Q: The target is a polymerase nucleotidyl transferase domain-containing protein.

Target sequence: MSKLSLPNLPHAQLTSFCDRRGILELAIFGSAVRGELRPDSDLDVLVSFEPDRSVSLLDLAEMELEMEEICGREVEIVTHRAVEASENTIRRKEILESAQPIIQRSAREC

Starting antibody Fv, numbered sequentially along each chain: VH: QVQLQESGPGLVKPSETLSLTCAVSGYSISRTMSVGWIRQPPGKGLEWIGSIANTGLADYNPSLKSRVTISVDTSKNQFSLKLSSVTAADTAVYYCAGGNLKSLGDLNWGQGTLVTVSS VL: QSVLTQPPSVSAAPGQKVTISCSGSSSNIGSYSVSWYQQLPGTAPKKLIYDNSKRASGIPDRFSGSKSGTSATLGITGLQTGDEADYYCGTADSKGNLVFGGGTKLEIK

A model of the two together, with the target as the first chain:
């Protein structure tokens, strides 16, 4: 699948968001990657954090709200750690194999 | 109307694992939701055990974290709790309570289920 | 000890009013929305107030909530014998924990 939706996302704002939240990689998966994203669909994102980053449900809720403001639609954030820990091997494989990175901070240029 | 209902064995032997399920009706948990597990020993107050989002991220009470696993199964519209190595001190009414992930402290409660730890 | 502090009990006559306080810190009540729950004897907690001051569906307007600084208050007017219950405040904290008060037993004399 090609990444048909990448030009429609505000890359600069998402990069700033990732810098503030300690996110090394932000990827999309699900309907957006398959070219099936409808106007009323959630944007599914997979995030990977800097090492030793502790993320709570409250952090997740705040990040979803901020990203919704940036992207102009509902966002559901799944963390890479939660996917790796999932016992649902089919869902884990589908997410990891379909995810398409849109922000990657090659961690330490600075 | 979202409704939560706990189920599981009401009697658990010491050292075994307490296992409960929270069934959600009136709402698909493939959409954003969180559930907290809270217990109340007889005649006592509320103790938070842990919480989980529909996407699988969980937070745990530090005092219980080593013994607790909370999980979600979106295909069954259910959340679950496992508490290992139980003792009589774990006897309590167990509640699942939840709602919108973006309003974590705003809880709709299940009916609760009493779990007695006894040999 | 509970993270949030509530008086252990309050009492009043039918028709009167009471307030129930809930004291916390900047890391919980000072930063996050407060909810209030009623627990009638032998039943599950029921949401009364959410988002500091909003009444849950079906809750009469004689129940009210407010927050100032690191404290929250539940107000109940026109007390009825059916209001006899335990009342809990709850919120989140900055670490993502759910925290509750120790509960206040309301007695209607």
């Amino acid at each position: 699948m090609s990444k048909l939706s990448l030009p429609n996302l505000p890359h600069a704002q998402l990069t700033s968001f990732c810098d503030r939240r300690g996110i090394l990689e932000l990827a999309i998966f699900g309907s957006a990657v398959r070219g099936e994203l409808r106007p009323d669909s959630d944007l599914d994102v997979l995030v990977s954090f800097e090492p030793d980053r502790s993320v709570s449900l409250l952090d997740l809720a705040e990040m979803e709200l901020e990203m919704e403001e940036i992207c102009g639609r509902e966002v559901e954030i799944v963390t890479h750690r939660a996917v790796e820990a999932s016992e649902n091997t089919i869902r884990r494989k589908e997410i990891l194999e379909s995810a398409q990175p849109i922000i990657q901070r090659s961690a330490r240029e600075c | 109307q979202v409704q939560l209902q706990e189920s599981g064995p009401g009697l658990v032997k010491p050292s075994e694992t307490l296992s409960l399920t929270c069934a959600v009706s009136g709402y698909s948990i493939s959409r954003t939701m969180s559930v907290g597990w809270i217990r109340q020993p007889p005649g006592k107050g509320l103790e938070w055990i842990g919480s989980i989002a529909n996407t699988g991220l969980a937070d745990y009470n530090p005092s219980l974290k080593s013994r607790v696993t909370i999980s979600v199964d979106t295909s069954k519209n259910q959340f679950s709790l496992k508490l290992s190595s139980v003792t009589a001190a774990d006897t309590a009414v167990y509640y699942c309570a939840g709602g919108n992930l973006k309003s974590l402290g705003d809880l709709n409660w299940g009916q609760g289920t009493l779990v007695t730890v006894s040999s | 000890q509970s993270v949030l502090t509530q008086p252990p009990s309050v009492s009043a006559a039918p028709g009167q009013k009471v307030t129930i306080s809930c004291s916390g810190s900047s890391s919980n009540i000072g930063s996050y929305s407060v909810s209030w729950y009623q627990q009638l004897p032998g039943t599950a907690p029921k949401k009364l107030i959410y988002d500091n001051s909003k009444r849950a569906s079906g809750i009469p307007d004689r129940f009210s909530g407010s927050k100032s600084g690191t404290s929250a208050t539940l107000g109940i007017t026109g007390l009825q014998t059916g209001d006899e219950a335990d009342y809990y405040c709850g919120t989140a904290d900055s670490k993502g924990n759910l925290v509750f008060g120790g509960g206040t037993k309301l007695e209607i004399k």

A: Every structure and binding outcome here is computed rather than measured.

Q: What is predicted for complex formation with heavy-chain S30G and I52M together?

A: It is strongly disfavoured. Originally, heavy-chain Ser30 only grazes target Glu76, and heavy-chain Ile52 only grazes target Leu57. The variant cannot be placed reliably on the target. Such faint contacts do not explain the loss, and neither mutation can be blamed alone.

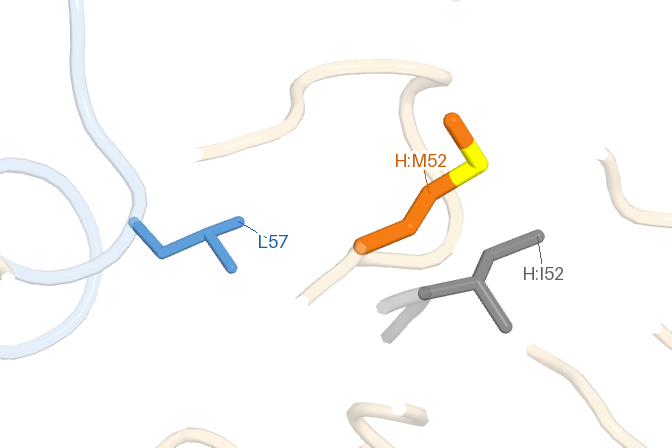
Heavy-chain I52M beside target Leu57, with the old side chain gray, the new one orange and the target blue. Each close-up shows one of several predicted models, with close polar atoms joined by dashes; the description keeps to bonds found in a majority of the models.

Q: How does heavy-chain L57T stack up against the starting design?

A: Far behind on predicted binding. Heavy-chain Leu57, in CDR-H2, rests against the target's own Leu57 and Leu60, whereas threonine yields no dependable bound arrangement. A shorter, more polar side chain probably covers these leucines poorly.

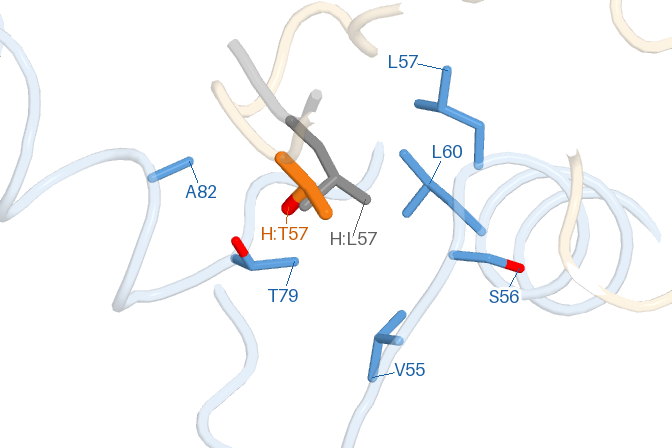
Heavy-chain L57T laid onto the earlier design's pose, near target Leu57 and Leu60.

Q: Take heavy-chain T32N with light-chain Y32H: better binder, worse or equivalent?

A: A better predicted binder, and it becomes the current lead. Heavy-chain Thr32 hardly reaches target Glu64 and Glu76, but asparagine hydrogen-bonds to the first and, through its own backbone, to the second. Light-chain His32 lies against target Leu58 as the tyrosine does, while heavy-chain Lys102 loses its salt bridge to target Glu64. The new hydrogen bonds may outweigh that loss, though the two mutations' effects cannot be separated.

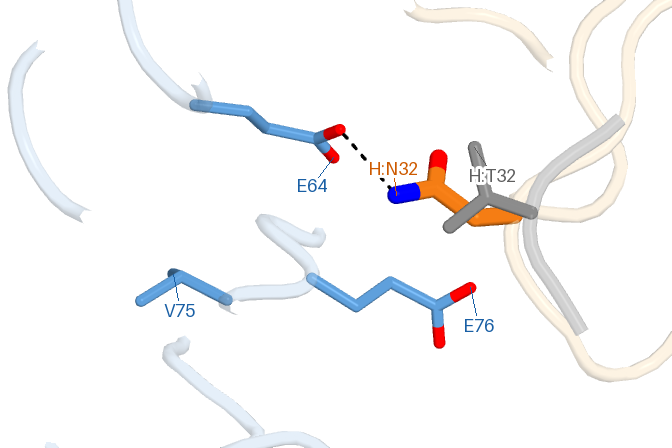
Heavy-chain T32N with target Glu64, Val75 and Glu76.

Q: Is the effect of heavy-chain N32G on affinity positive, negative or null?

A: Negative, by prediction. Both of the asparagine's hydrogen bonds disappear, and glycine merely brushes target Glu76. Heavy-chain Lys102 regains its salt bridge to target Glu64, apparently without making up the difference. Glycine offers no polar side chain and may also loosen CDR-H1.

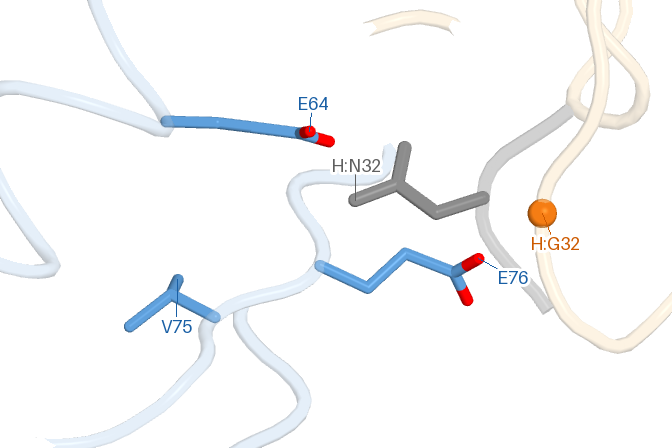
Heavy-chain N32G with target Glu64, Val75 and Glu76.

Q: Might heavy-chain R31Y be expected to bind more poorly?

A: Yes, poorer binding is expected. Arginine and tyrosine both make only marginal contact with target Glu76, so the contacts leave this unexplained. Removing a positive charge near an acidic surface is one possible cause.

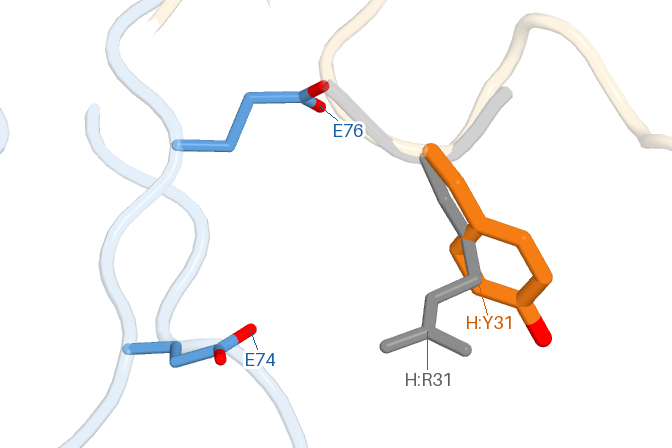
Heavy-chain R31Y near target Glu74 and Glu76.

Q: Do heavy-chain N32P and T55F make the antibody bind better?

A: No, it is predicted to bind far worse. In the current lead, heavy-chain Asn32 hydrogen-bonds to target Glu64 and Glu76, and heavy-chain Thr55 sits against target Glu76 and Val78. The variant has no convincing docked position. Proline lacks a backbone amide hydrogen to donate, and phenylalanine may crowd the target strand, so either could be responsible.

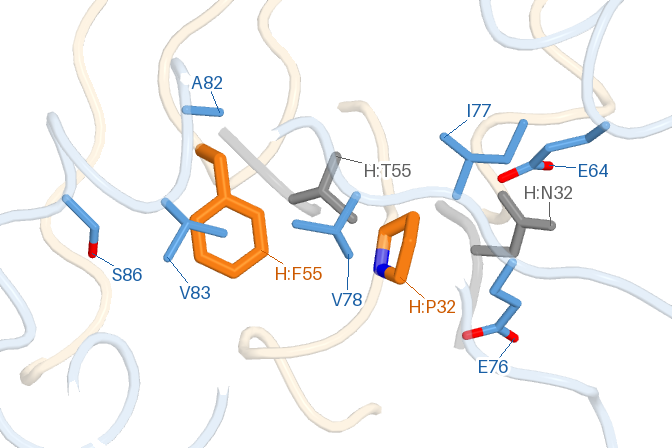
Heavy-chain N32P and T55F with target Glu64, Glu76 and Val78.

Q: What should heavy-chain I29S do to complex formation?

A: It is predicted to favour it, and the mutation joins the current lead. Neither isoleucine nor serine keeps a consistent contact with the target, yet nearby heavy-chain Arg31 gains a salt bridge to target Glu76. The effect looks indirect: a smaller residue may let CDR-H1 settle with its arginine facing the acid.

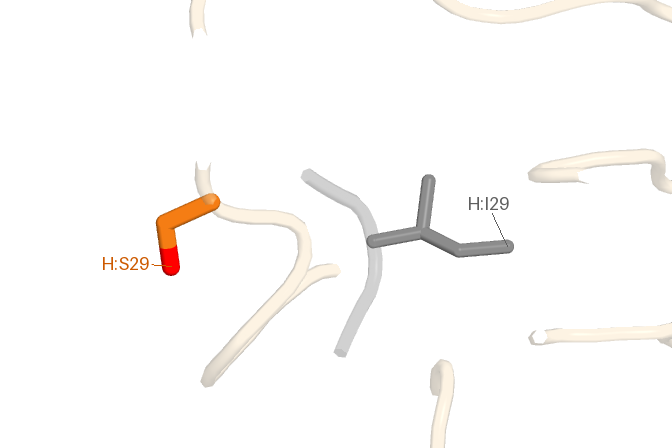
Heavy-chain I29S, with the old binder laid onto the new pose and no target residue near enough to draw.

Q: Where does heavy-chain L57S plus D59S stand against the current lead?

A: Far behind in modelled binding. Heavy-chain Leu57 nestles among target Val55, Leu57 and Leu60, whereas its serine replacement makes only glancing contacts. Heavy-chain Ser59 keeps the aspartate's packing and hydrogen bond with target Leu57 but drops target Ser56. Heavy-chain Leu101 also loses target Leu60. Reduced hydrophobic contact is the likely cost, although the second mutation may contribute.

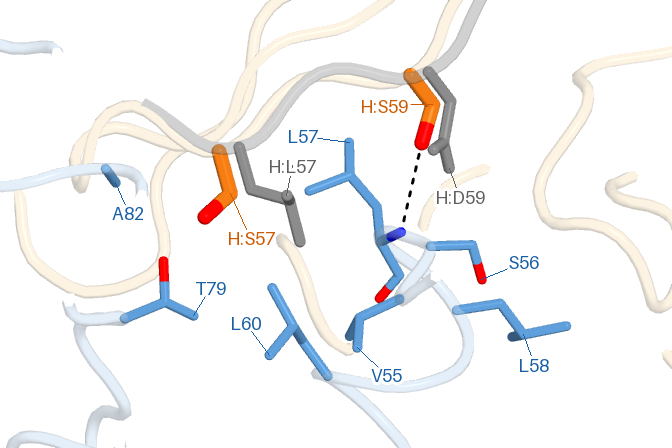
Heavy-chain L57S and D59S with target Val55, Ser56, Leu57 and Leu60.

Q: Is the variant with heavy-chain N32T and L57N better, worse or equivalent?

A: A worse binder, as computed. Heavy-chain Thr32 retains the backbone hydrogen bond to target Glu76 and adds a bond to target Glu64, which the asparagine lacks in the current lead. Heavy-chain Asn57 still meets target Leu60 but gives up target Val55 and Leu57. The extra polar contact seemingly cannot pay for the lost nonpolar ones.

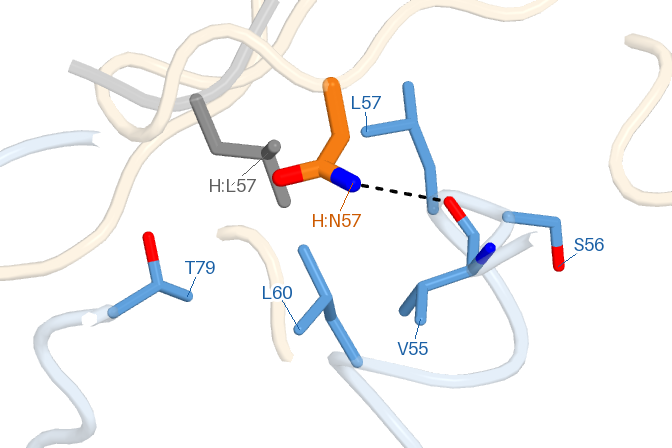
Heavy-chain L57N with target Val55, Leu57 and Leu60.

Q: Do heavy-chain N32S and L101F have a positive, negative or null effect on affinity?

A: The predicted effect is strongly negative. Heavy-chain Phe101 keeps the leucine's contacts with target Leu57 and Leu60 and extends to Ala61 and Glu64. However, target Glu76 loses both its hydrogen bond to heavy-chain position 32 and its salt bridge to heavy-chain Arg31. The ring may displace CDR-H1, or serine may support that loop poorly; touching more of the target is no guarantee of improvement.

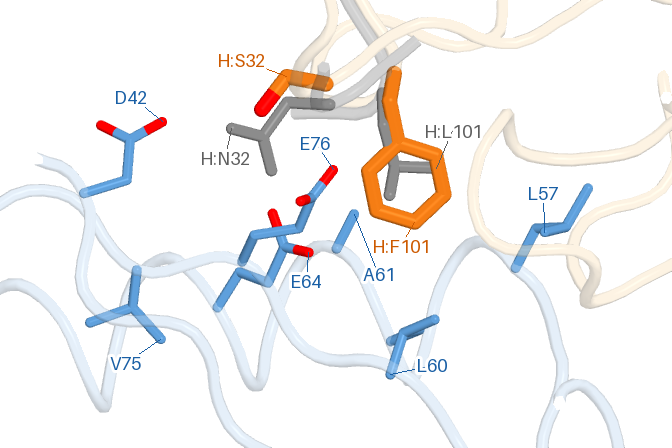
Heavy-chain L101F and N32S with target Leu57, Leu60, Ala61, Glu64 and Glu76.

Q: With heavy-chain Ser29 now in place, might heavy-chain R31Y weaken binding?

A: Yes, weaker binding is expected. Heavy-chain Arg31 now forms salt bridges with target Asp42, Asp44 and Glu76, while tyrosine only skims Asp42. The backbone bond from heavy-chain Asn32 to target Glu76 goes too. Tyrosine falls short in both backgrounds, which suggests that this acidic cluster prefers a positive charge.

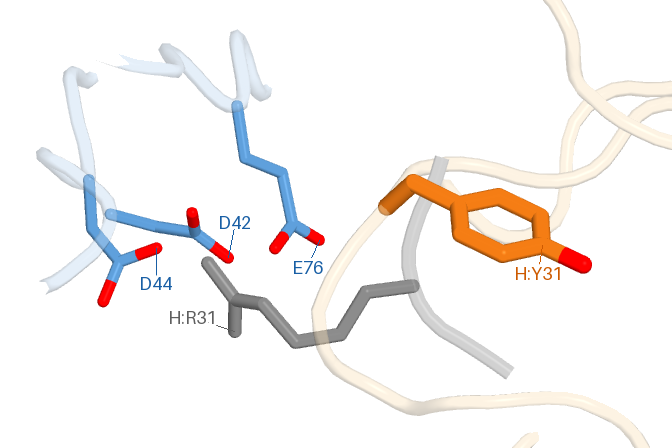
Heavy-chain R31Y with target Asp42, Asp44 and Glu76.

Q: Does pairing heavy-chain N54F with L57D improve binding?

A: No, predicted binding goes down. Phenylalanine forfeits the hydrogen bond between heavy-chain Asn54 and target Glu76 and finds no lasting partner. Heavy-chain Asp57 keeps target Leu60, hydrogen-bonds to target Thr79 and forms a salt bridge with target Arg81, but leaves target Val55 and Leu57. Heavy-chain Asn32, Thr55 and Leu101 also lose their respective holds on target Glu76, Val78 and Leu60. The new polar links appear insufficient to offset such widespread losses.

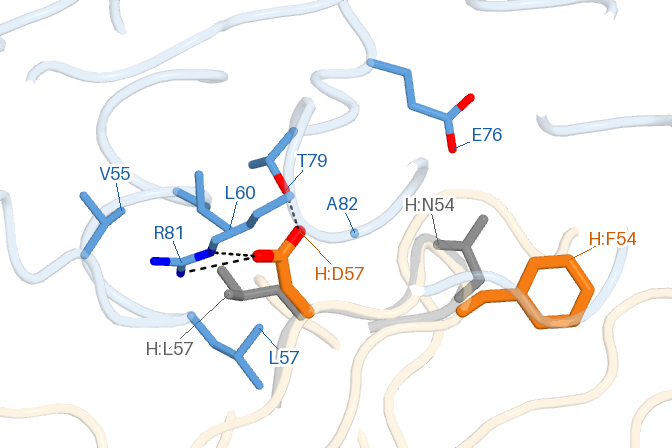
Heavy-chain L57D and N54F with target Leu60, Glu76, Thr79 and Arg81.

Q: What is the prediction for complex formation with heavy-chain K102Y?

A: Essentially unaffected, so the current lead keeps lysine. Heavy-chain Lys102 lies along target Glu64, Leu65 and Glu68, with a salt bridge to Glu68 and a hydrogen bond to the backbone of target Val75. Tyrosine instead covers target Ala61, Glu64 and Leu65 and hydrogen-bonds to Glu64, while heavy-chain Asn32 loses its bond to target Glu76. This looks like an even exchange.

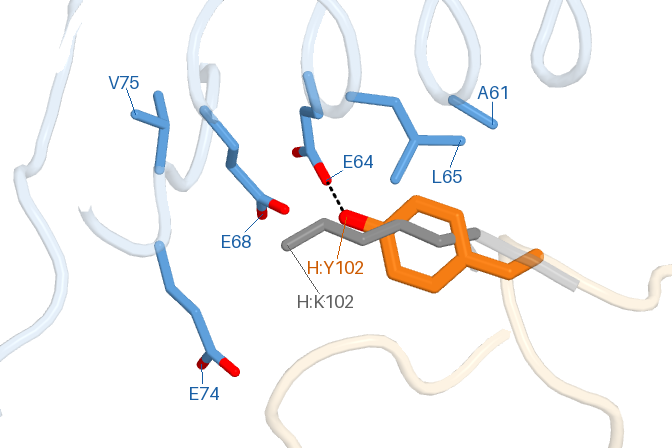
Heavy-chain K102Y with target Ala61, Glu64, Leu65 and Glu68.

Q: How does heavy-chain L104K compare with the current lead?

A: Its predicted binding is far behind. Heavy-chain Leu104, in CDR-H3, presses against target Leu57 and Leu58; lysine leaves both and only grazes target Leu65. Heavy-chain Asn32 also loses its bond to target Glu76, and heavy-chain Leu101 its contact with target Leu60. This leucine patch probably cannot accommodate a buried charge.

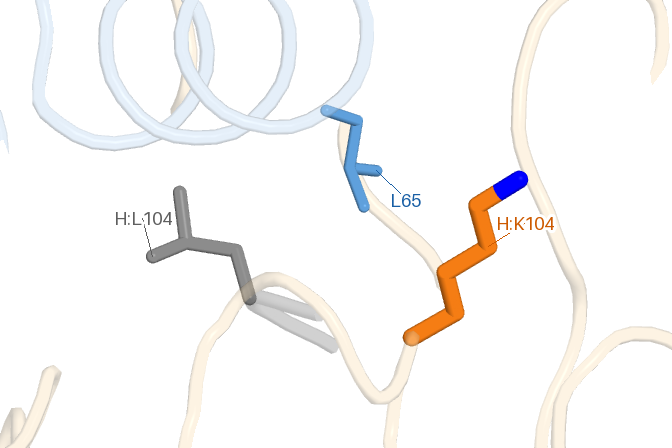
Heavy-chain L104K near target Leu65, with the old binder laid onto the new pose.

Q: Evaluate heavy-chain L57M: better, worse or equivalent?

A: Equivalent in predicted binding, and leucine stays. Methionine preserves the contacts with target Val55, Leu57 and Leu60 and adds Ser56. Since every variant with a polar replacement here fares worse, a sizeable hydrophobic side chain seems to matter more than its exact shape.

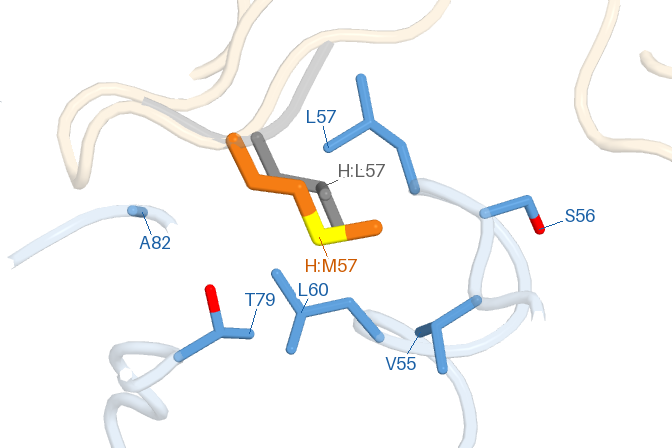
Heavy-chain L57M with target Val55, Ser56, Leu57 and Leu60.

Q: Is heavy-chain N32K positive, negative or null for affinity?

A: Roughly null, as modelled, so asparagine stays. Lysine trades the backbone bond to target Glu76 for salt bridges to target Glu64 and Glu68 and a hydrogen bond to the backbone of target Val75. Heavy-chain Lys102 loses its packing against target Glu64, so the two lysines may be competing for the same site.

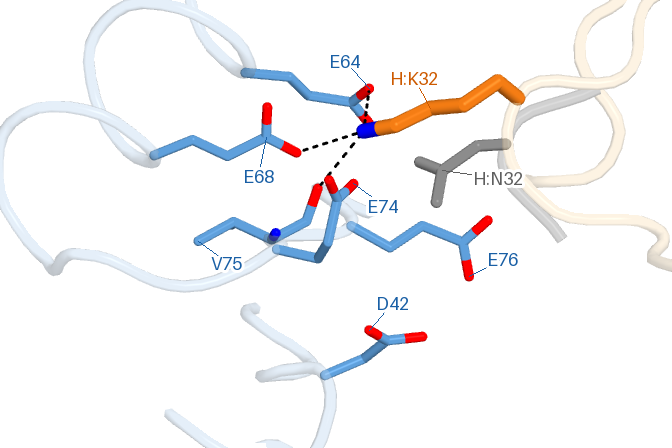
Heavy-chain N32K with target Glu64, Glu68, Val75 and Glu76.

Q: Might heavy-chain S51Y with D59L bind more poorly?

A: Yes, much poorer binding is expected. In the current lead, heavy-chain Ser51 scarcely meets target Leu57, while heavy-chain Asp59 lies against target Ser56 and Leu57 and hydrogen-bonds to the latter's backbone. No trustworthy complex emerges for the variant. Leucine's side chain cannot form that bond, and tyrosine may be too bulky, but their shares of the loss are unknown.

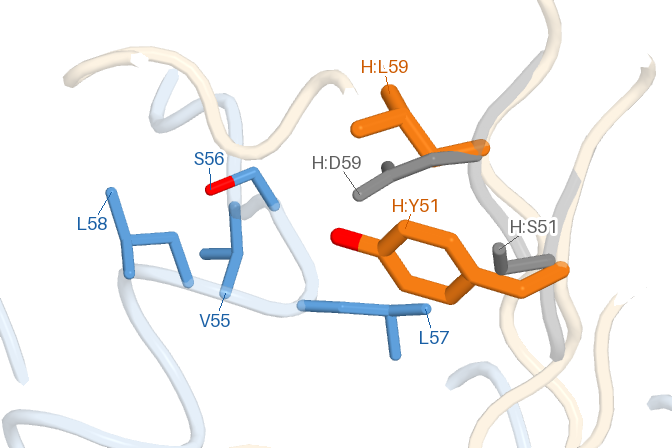
Heavy-chain D59L and S51Y laid onto the earlier design's pose, near target Ser56 and Leu57.

Q: Does light-chain H32V make the antibody bind better?

A: Yes, predicted binding goes up, and this becomes the current lead. Histidine and valine both rest on target Leu58, so the contacts alone do not explain the gain. A compact nonpolar side chain may simply suit that leucine better.

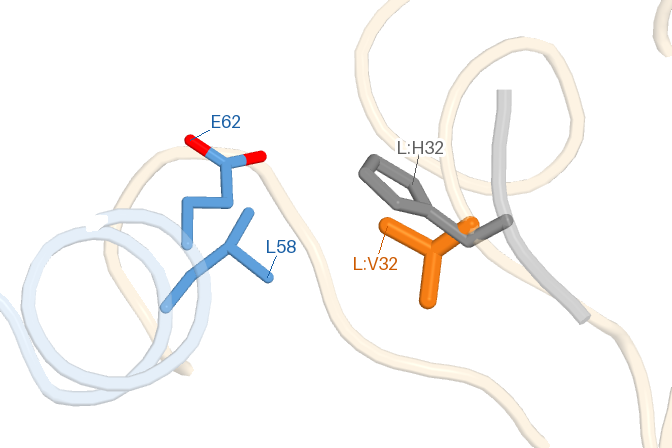
Light-chain H32V with target Leu58 and Glu62.

Q: Which design is best overall?

A: The one carrying heavy-chain I29S and T32N and light-chain Y32V, reached by way of histidine. It is predicted to bind far better than the starting design, and its interface is modelled with confidence.

Its sequence: VH: QVQLQESGPGLVKPSETLSLTCAVSGYSSSRNMSVGWIRQPPGKGLEWIGSIANTGLADYNPSLKSRVTISVDTSKNQFSLKLSSVTAADTAVYYCAGGNLKSLGDLNWGQGTLVTVSS VL: QSVLTQPPSVSAAPGQKVTISCSGSSSNIGSVSVSWYQQLPGTAPKKLIYDNSKRASGIPDRFSGSKSGTSATLGITGLQTGDEADYYCGTADSKGNLVFGGGTKLEIK

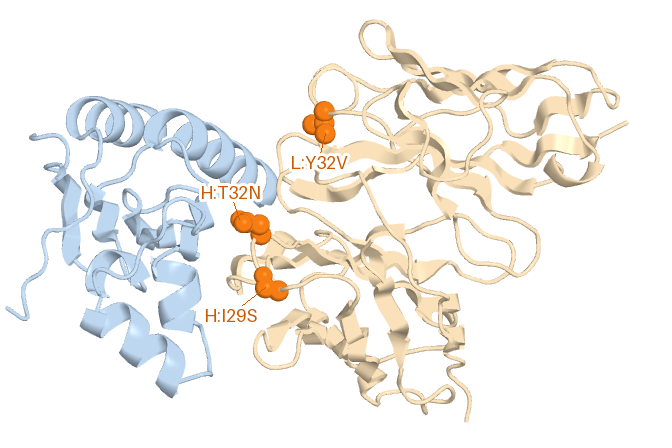
The final complex, with the target pale blue, the binder pale orange and side chains that differ from the start as orange spheres.

Q: What does this target want from a binder?

A: The predictions favour hydrophobic cover for its leucine-rich helix, with positive or hydrogen-bonding partners for the neighbouring acids. Target Leu57, Leu58 and Leu60 are served by leucine or methionine at heavy-chain 57, leucines at heavy-chain 101 and 104, and valine at light-chain 32. Heavy-chain Asp59 adds a hydrogen bond to the target backbone there.

On the acidic side, they favour heavy-chain Arg31 facing target Asp42, Asp44 and Glu76, apparently helped by heavy-chain Ser29. Heavy-chain Asn32 and Asn54 hydrogen-bond to target Glu76, with heavy-chain Thr55 packed alongside. There is some latitude near target Glu64 and Glu68, where heavy-chain 32 also accepts lysine and heavy-chain 102 takes lysine or tyrosine.

In the heavy chain, the predictions argue against short polar residues at 57, lysine at 104, tyrosine at 31 and glycine at 32. Aromatic rings at 51, 54, 55 and 101 and proline at 32 are also suspect, though each appears only alongside another mutation.